# Mutations in a minibinder against a TonB-dependent receptor plug domain-containing protein

The target is a bacterial TonB-dependent receptor plug domain-containing protein, possibly a single domain of it. Its site combines hydrophobic strand and loop residues with polar and charged neighbours. The binder has 63 residues and two helices.

Target sequence: MSDLRRLAIAGCLVAVACGPAPRTAEPTPSRRVLLEHEIRGAQVATAYQIVARLRPEWLRRRGRASVRDPTAGAVVVYLDGMRQGGVRALDAIVAETVREMEYLSGQEATTRFGTGHGGGVILVRLR

Starting binder: MREELLEQQRKALRQYVRLKYQAEQRARRSDDPEEVRRRARRKLREMERILDRSRRELQRQAQ

This is the structural model for those sequences.
Amino acid sequence: MSDLRRLAIAGCLVAVACGPAPRTAEPTPSRRVLLEHEIRGAQVATAYQIVARLRPEWLRRRGRASVRDPTAGAVVVYLDGMRQGGVRALDAIVAETVREMEYLSGQEATTRFGTGHGGGVILVRLR
Amino acid sequence: MREELLEQQRKALRQYVRLKYQAEQRARRSDDPEEVRRRARRKLREMERILDRSRRELQRQAQ
């Protein structure tokens, strides 16, 4: 009797999705978009809090700063196509004004926006 | 009305962001970029106060 319960629990605990995951891993494709209904469901005050609650991995630096560009490897925020700066720019955006958010990997961001975006981009679209 | 405040906040935020972008473009083309940035900063601070006031009103209404 108890052996079956222990086996089931051990099986769930052996879900090694948490293996040696690097701290700088890119978000998976399924976690690269936040749709309006998800954003409303978070019930938070700012776009920064939306990301911190729903997609905290978007906030992580993915490279080292350089002497020539202290922001190298940091995520860059865009609002309706206009560059805002680092992730703290999200603090000024009222959550209720946000329709959609998207994360672009460093490769995608570099293709779209050019150099200086190797750490990735957070796109914010207003309602 | 709350919906009007949200629209005002959204429009003001877009205007603020546009002004920041325009000020930087002007500074890059200027012989005195720091003077251009100083003038723009005064206007941007005024916009920031408007945005902060509007955000606080929206937060008050949510409670």

All structures and effects described here are computed predictions that remain unverified by experiment. Each variant is made from, and compared with, the reference: the best design so far, initially the starting binder. Mutations always refer to the binder.

## p.Arg2Met, p.Gln9Asn, p.Leu13Phe, p.Lys20Arg

On helix 1, binder Arg2 forms a salt bridge with target Glu96, Gln9 rests on target Val94 and Thr97, Leu13 meets target Leu79, Ile93 and Leu126, and Lys20 hydrogen-bonds to target Gln84. Following these mutations, the binder is predicted to bind far less tightly. Its placement is uncertain; the lost charge pair or the bulkier phenylalanine may contribute.

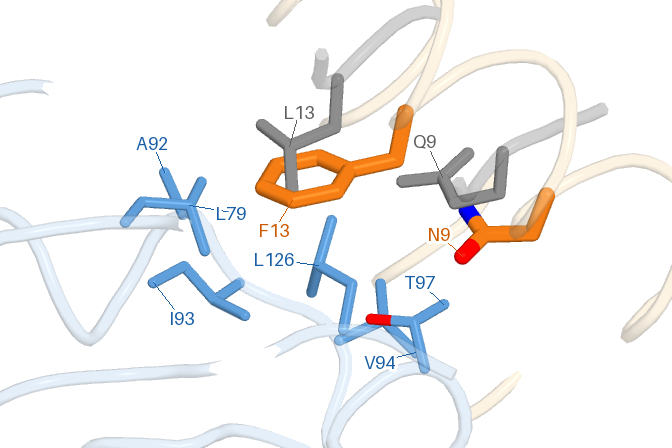
Mutations p.Leu13Phe and p.Gln9Asn (old side chains gray, new orange) beside target Leu79, Val94 and Leu126 (blue). Each close-up shows one of several predicted models, with close polar atoms joined by dashes; the text goes by what most predictions agree on, which may be fewer bonds.

## p.Gln9Ser, p.Leu13Glu, p.Val17Trp, p.Lys20Glu

Binder Gln9, Leu13 and Lys20 change along with Val17, which lies against target Met82 and Gln84. Predicted affinity turns out far lower. No reliable pose emerges, but burying glutamate among hydrophobic residues is probably costly, and tryptophan may be too large.

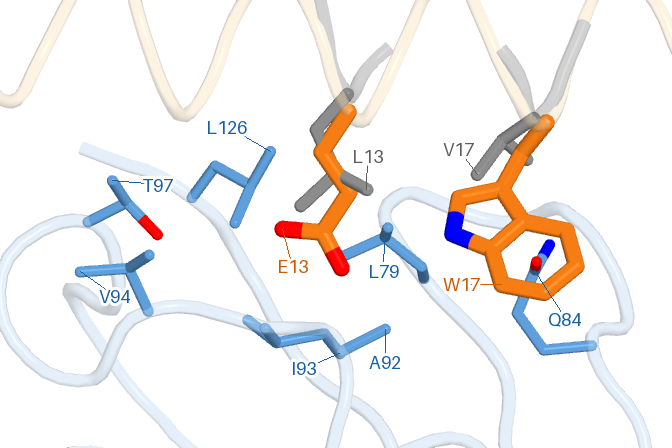
Mutations p.Val17Trp and p.Leu13Glu, overlaid on the reference pose, near target Leu79, Gln84 and Ile93.

## p.Arg2Lys, p.Leu13Met, p.Lys20Gln, p.Leu58Lys

Binder Arg2, Leu13 and Lys20 change together with helix 2 residue Leu58, which grazes target Val94. Given these mutations, the model expects greatly diminished binding. The complex is too uncertain to show which is responsible.

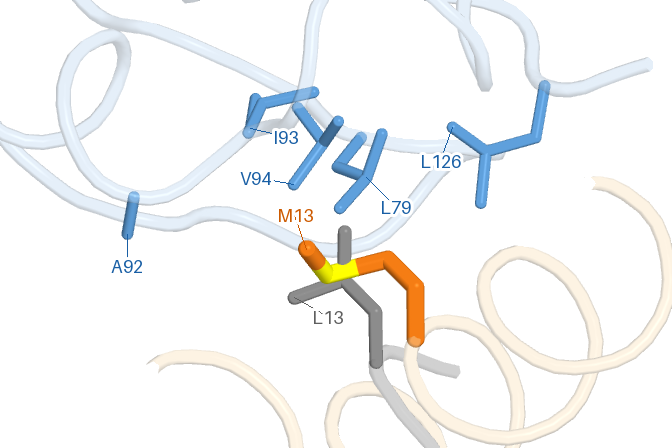
Mutation p.Leu13Met beside target Leu79, Ile93 and Leu126.

## p.Lys43Arg

Binder Lys43, on helix 2, has no lasting target contact. With arginine there, the binder is predicted to bind about as before. Binder Val17 gains contact with target Leu79, but position 43 keeps its charge and stays outside the interface. The reference stands.

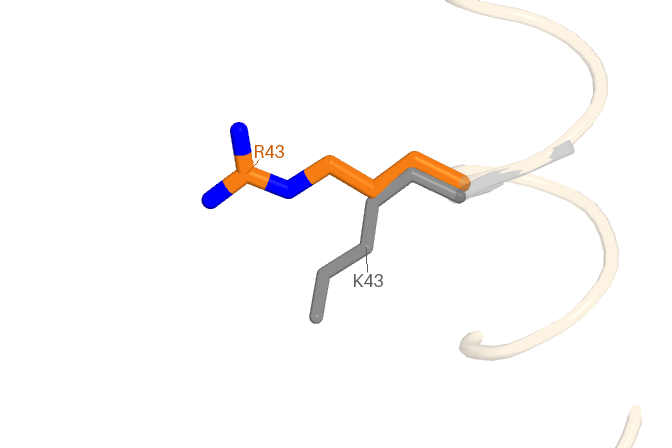
Mutation p.Lys43Arg, with no target residue near enough to draw.

## p.Arg2Lys, p.Leu13Met, p.Arg18Lys, p.Arg55Gln

The mutations at binder Arg2 and Leu13 recur, joined by changes at Arg18, which brushes target Met82, and Arg55, which rests on target Val94. The binder is expected to bind less tightly. Its pose is unresolved, though lysine may pair less well with target Glu96, or flexible methionine fit less snugly than leucine.

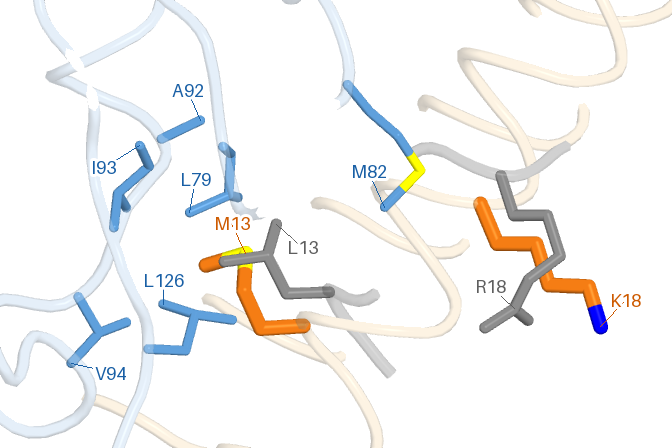
Mutations p.Leu13Met and p.Arg18Lys near target Leu79, Met82 and Leu126.

## p.Arg10Lys, p.Arg14Leu, p.Val17Leu, p.Arg18Gly

Binder Arg10 contacts target Leu126 and hydrogen-bonds to the target's Arg127 backbone, while binder Arg14 pairs with target Asp80. Both change, as do binder Val17 and Arg18. Computed affinity turns out far lower. No dependable pose is available; removing a salt bridge and adding helix-weakening glycine are plausible causes.

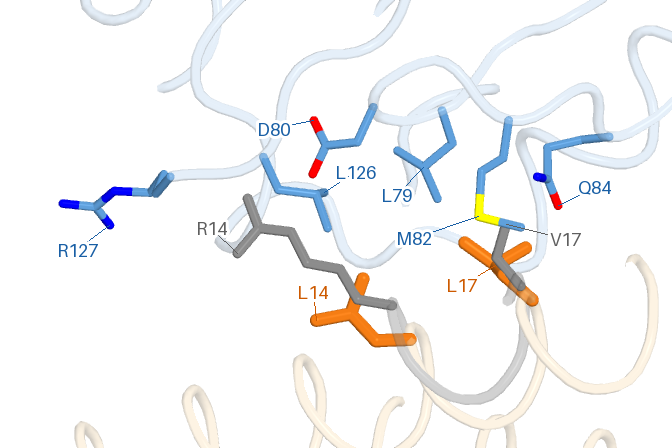
Mutations p.Val17Leu and p.Arg14Leu near target Asp80, Met82 and Leu126.

## p.Leu13Pro, p.Arg14Tyr, p.Val17Leu, p.Lys20His

These helix 1 positions together contact target Leu79, Asp80, Met82, Gln84, Ile93 and Leu126. Given the mutations, the model expects sharply diminished binding. The binder cannot be placed reliably, and proline, lacking a backbone hydrogen-bond donor, probably disrupts the helix.

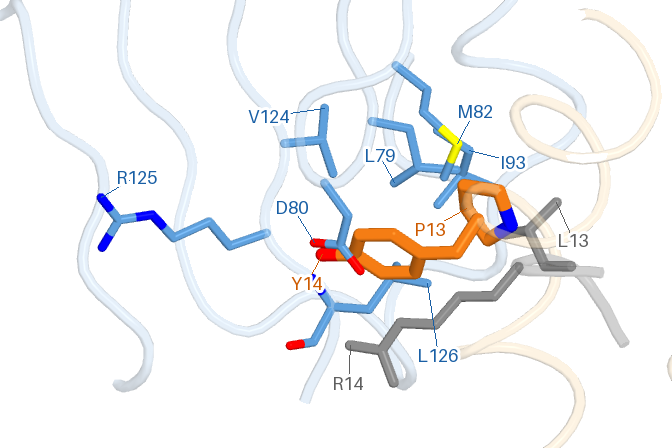
Mutations p.Leu13Pro and p.Arg14Tyr, overlaid on the reference pose, near target Leu79, Asp80 and Leu126.

## p.Arg10Leu, p.Arg41Glu, p.Gln59Met, p.Ala62Arg

Binder Arg10 lies against target Leu126 and Arg127, Gln59 skims target Ala45, and binder Arg41 and Ala62 lack steady contacts. Carrying these mutations, the binder is predicted to bind far more readily and becomes the reference.

Binder Leu10 now meets target Thr97 and Arg127, and Met59 settles on target Ala45. In the binder's terminal loop, Arg62 forms a salt bridge with target Glu96, hydrogen-bonds to the target's Gln43 backbone and also touches Ala45. Elsewhere, binder Arg14 trades target Asp80 and Leu126 for the Arg127 backbone, and binder Leu13 loses target Ile93. The added grip near the binder's C-terminus may explain the gain, although no mutation is isolated.

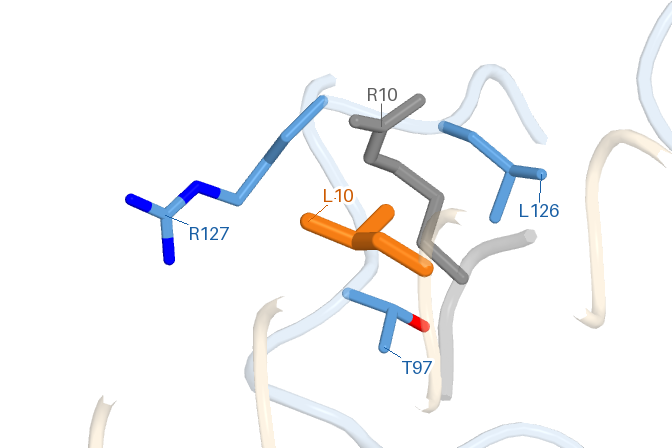
Mutation p.Arg10Leu beside target Thr97, Leu126 and Arg127.

## p.Leu13Met, p.Tyr16Lys, p.Arg55Lys, p.Arg62Lys

Binder Leu13 touches target Leu79 and Leu126, Tyr16 grazes target Gln84, Arg55 covers target Ala92 and Val94, and Arg62 pairs with target Glu96. Following these mutations, the binder is predicted to bind much less tightly. The pose is uncertain, but lysine may not reproduce arginine's broad hydrogen bonding and packing.

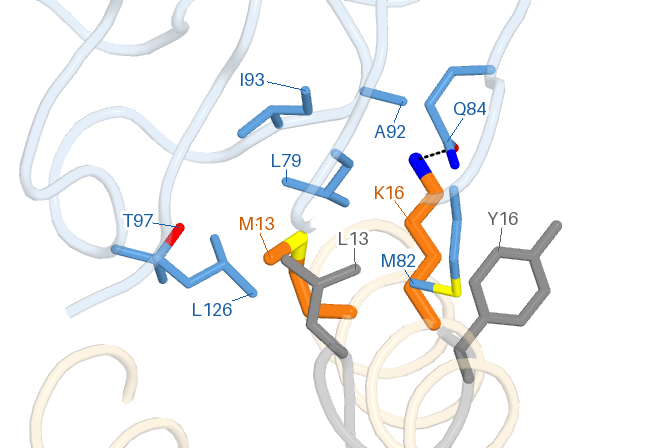
Mutations p.Leu13Met and p.Tyr16Lys near target Leu79, Gln84 and Ala92.

## p.Arg2Tyr

Binder Arg2, at the start of helix 1, forms a salt bridge with target Glu96. Predicted affinity following p.Arg2Tyr turns out higher, and this variant becomes the reference. Tyrosine both hydrogen-bonds to Glu96 and lies against it, suggesting that a ring with a hydroxyl offers more here than a flexible charged chain.

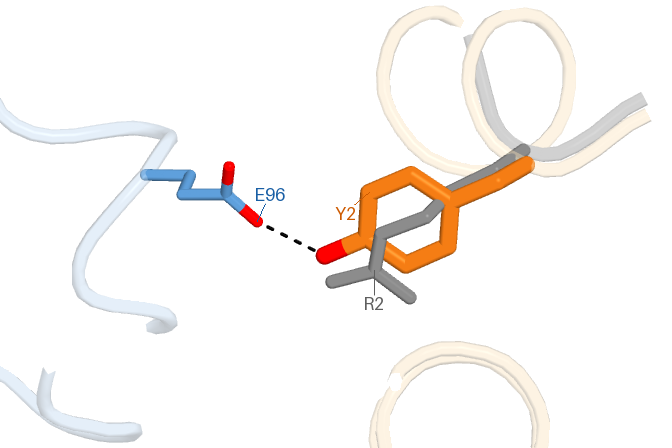
Mutation p.Arg2Tyr beside target Glu96.

## p.Tyr2Arg, p.Val17Tyr, p.Lys20Arg, p.Arg62Gln

Binder Tyr2 engages target Glu96, Val17 meets target Leu79 and Met82, and Lys20 bonds to the target's Arg83 backbone. In this reference, binder Arg62 only skims target Gln43 to Ala45 and Glu96. Given the mutations, the model expects greatly diminished binding. No trustworthy pose results; undoing the favorable Tyr2 probably contributes.

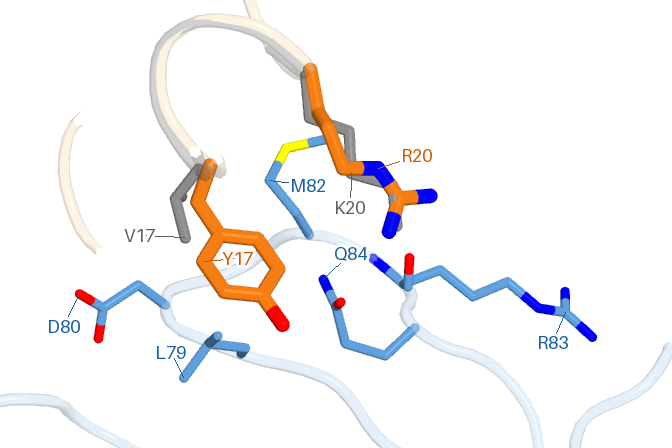
Mutations p.Val17Tyr and p.Lys20Arg, overlaid on the reference pose, near target Met82, Arg83 and Gln84.

## p.Gln9Ala, p.Leu13Gln, p.Lys43Arg, p.Arg55Ala

Binder Gln9 touches target Val94, Leu13 meets target Leu79 and Leu126, Arg55 covers target Ala92 and Val94, and Lys43 has no steady partner. With these mutations, the binder is predicted to bind more readily and becomes the reference.

The pose shifts. Binder Gln13 hydrogen-bonds to the backbone of target Ala92 and Val94 while contacting target Ile93, Thr97 and Leu126. Binder Ala55 fits against target Ala45 and Val94, Ala9 grazes target Thr97, and Tyr2 gains a hydrogen bond to target Arg127. Binder Lys20 releases target Met82 and Arg83.

Glutamine's neutral amide can donate hydrogen bonds to the target backbone, which the leucine, phenylalanine, methionine, proline and charged glutamate side chains cannot. The alanines may make room for the shift, so the credit cannot be divided.

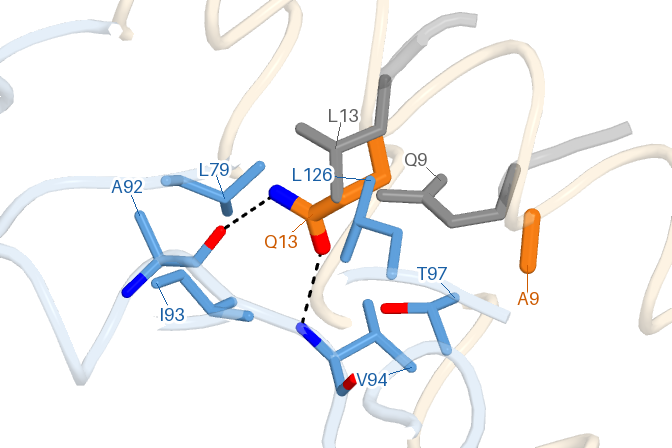
Mutations p.Leu13Gln and p.Gln9Ala near target Ala92, Val94 and Thr97.

## p.Leu6Gln, p.Val17Ile, p.Tyr21Leu, p.Leu58Ala

Binder Leu6 and Leu58 rest against target Glu96, while binder Val17 and Tyr21 share target Met82. Following these mutations, the binder is expected to bind far less tightly. Its position is unresolved, but packing may be disturbed at both patches.

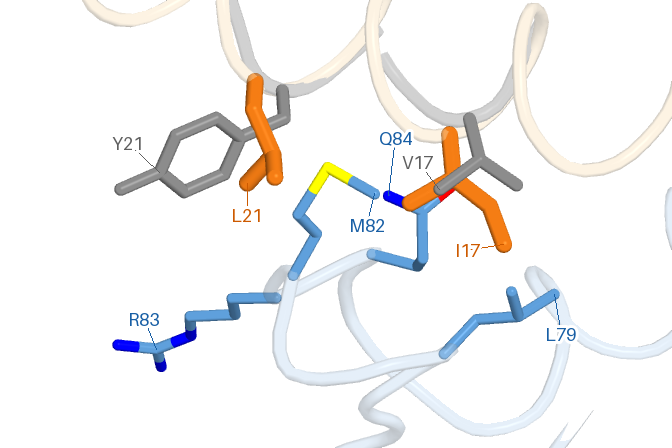
Mutations p.Val17Ile and p.Tyr21Leu, overlaid on the reference pose, near target Leu79, Met82 and Gln84.

## p.Tyr2Glu, p.Tyr16Leu, p.Lys20His, p.Arg62Glu

Binder Tyr2 and Arg62 both engage target Glu96, Tyr16 touches target Ala92, and Lys20 bonds to the target's Gln84 backbone. Modelled affinity turns out far lower. The pose is unreliable, though two new glutamates near Glu96 would probably be repelled.

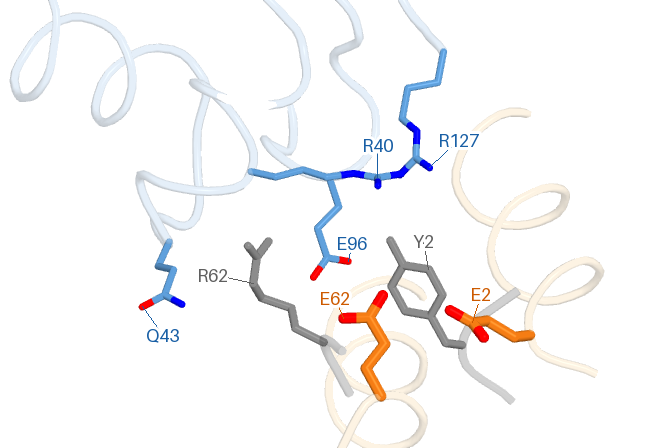
Mutations p.Arg62Glu and p.Tyr2Glu near target Arg40, Gln43, Glu96 and Arg127.

## p.Arg39Ala

Binder Arg39, on helix 2, makes no persistent target contact. Given p.Arg39Ala, the model expects essentially unaltered binding, and the reference stays. Alanine suits a helix and likewise remains outside the interface.

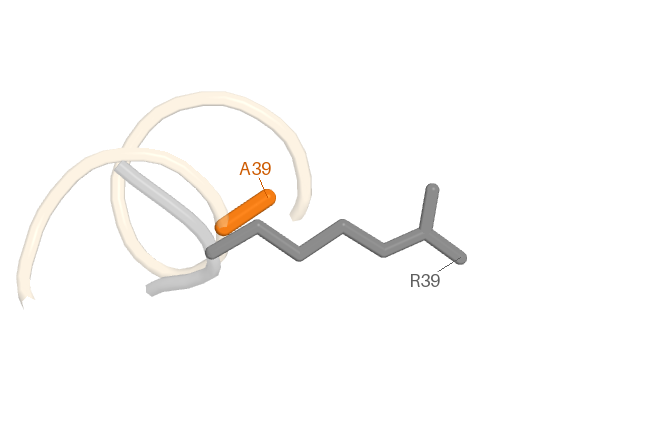
Mutation p.Arg39Ala, with no target residue near enough to draw.

## p.Val17Tyr

Binder Val17 sits against target Leu79, Met82 and Gln84, and its backbone hydrogen-bonds to Gln84. With tyrosine there, the binder is predicted to bind far less readily. Tyrosine touches the same residues, but the hydrogen bond disappears, binder Gln13 loses target Thr97, and binder Lys20 no longer packs against Gln84. The ring probably crowds a tight space, consistent with the losses in variants carrying tryptophan, leucine or isoleucine here.

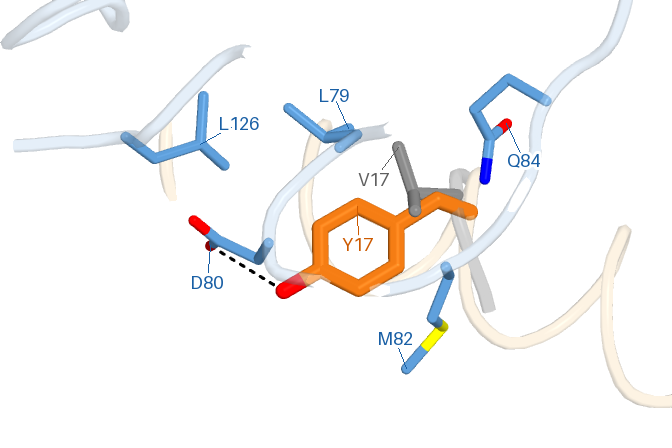
Mutation p.Val17Tyr beside target Leu79, Met82 and Gln84.

## p.Met59Glu

Binder Met59 lies on target Val44 and Ala45. Following p.Met59Glu, the binder is predicted to bind about as tightly as the reference, which is retained. Glutamate keeps the Ala45 contact, and binder Arg62 switches its hydrogen bond from the backbone of target Arg40 to that of Val44. Methionine itself therefore appears dispensable.

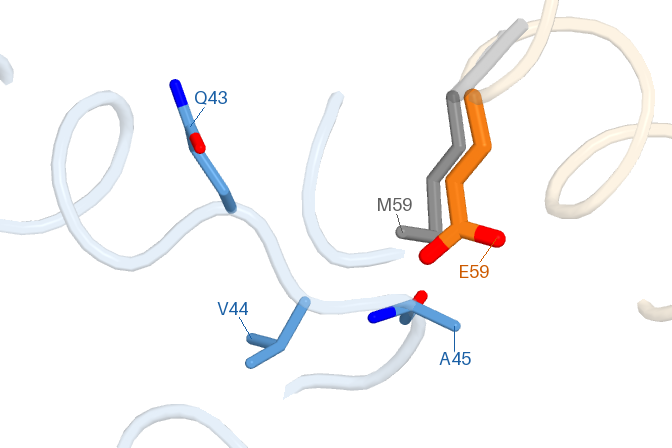
Mutation p.Met59Glu beside target Gln43, Val44 and Ala45.

## p.Arg18Ala

Binder Arg18 only brushes target Met82. Predicted affinity following p.Arg18Ala turns out essentially unchanged, and the reference stays. Alanine makes similarly marginal contact, suggesting that this position contributes little.

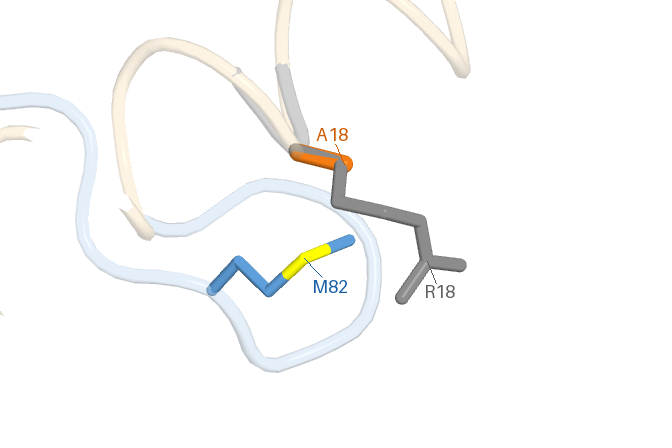
Mutation p.Arg18Ala beside target Met82.

## Overall best design

The best design carries p.Arg2Tyr, p.Gln9Ala, p.Arg10Leu, p.Leu13Gln, p.Arg41Glu, p.Lys43Arg, p.Arg55Ala, p.Gln59Met and p.Ala62Arg. It is predicted to bind far better than the starting binder, through a confidently modelled interface.

Final binder: MYEELLEQALKAQRQYVRLKYQAEQRARRSDDPEEVRRRAERRLREMERILDRSARELMRQRQ

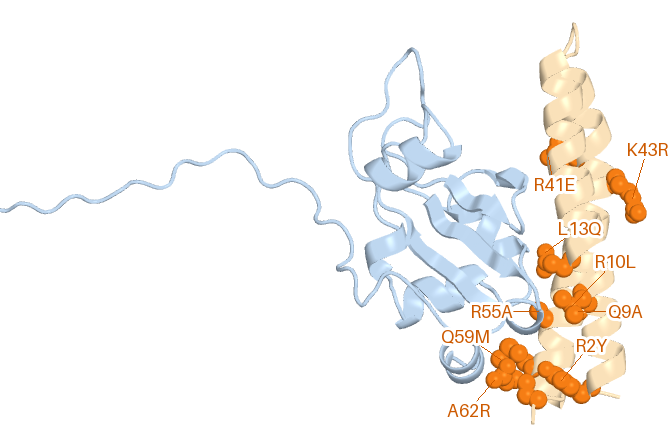
The final complex, with the target pale blue, the binder pale orange and side chains that differ from the start as orange spheres.

## What this target wants from a binder

The predictions favor an interface carried mainly by helix 1, with glutamine at position 13 bonding to the backbone of target Ala92 and Val94, and compact valine at 17 against target Leu79, Met82 and Gln84. Binder Leu10 and Arg14 hold the target's C-terminal end, while binder Tyr16, Lys20 and Tyr21 meet target Ala92, Gln84 and Met82, respectively.

Around target Glu96, they favor binder Tyr2 and Arg62 as polar partners, with Leu6 and Leu58 supplying packing. Small alanines at binder positions 9 and 55 accompany the preferred pose. Only Tyr2 and Val17 have support from single mutations; the other preferences rest on combined changes and modelled contacts.

Binder positions 18, 39, 43 and 59 tolerate the single mutations tried. The predictions argue against extra bulk at 17 and, less directly, against acidic residues facing target Glu96, proline or glycine within helix 1, and methionine, phenylalanine or glutamate at 13.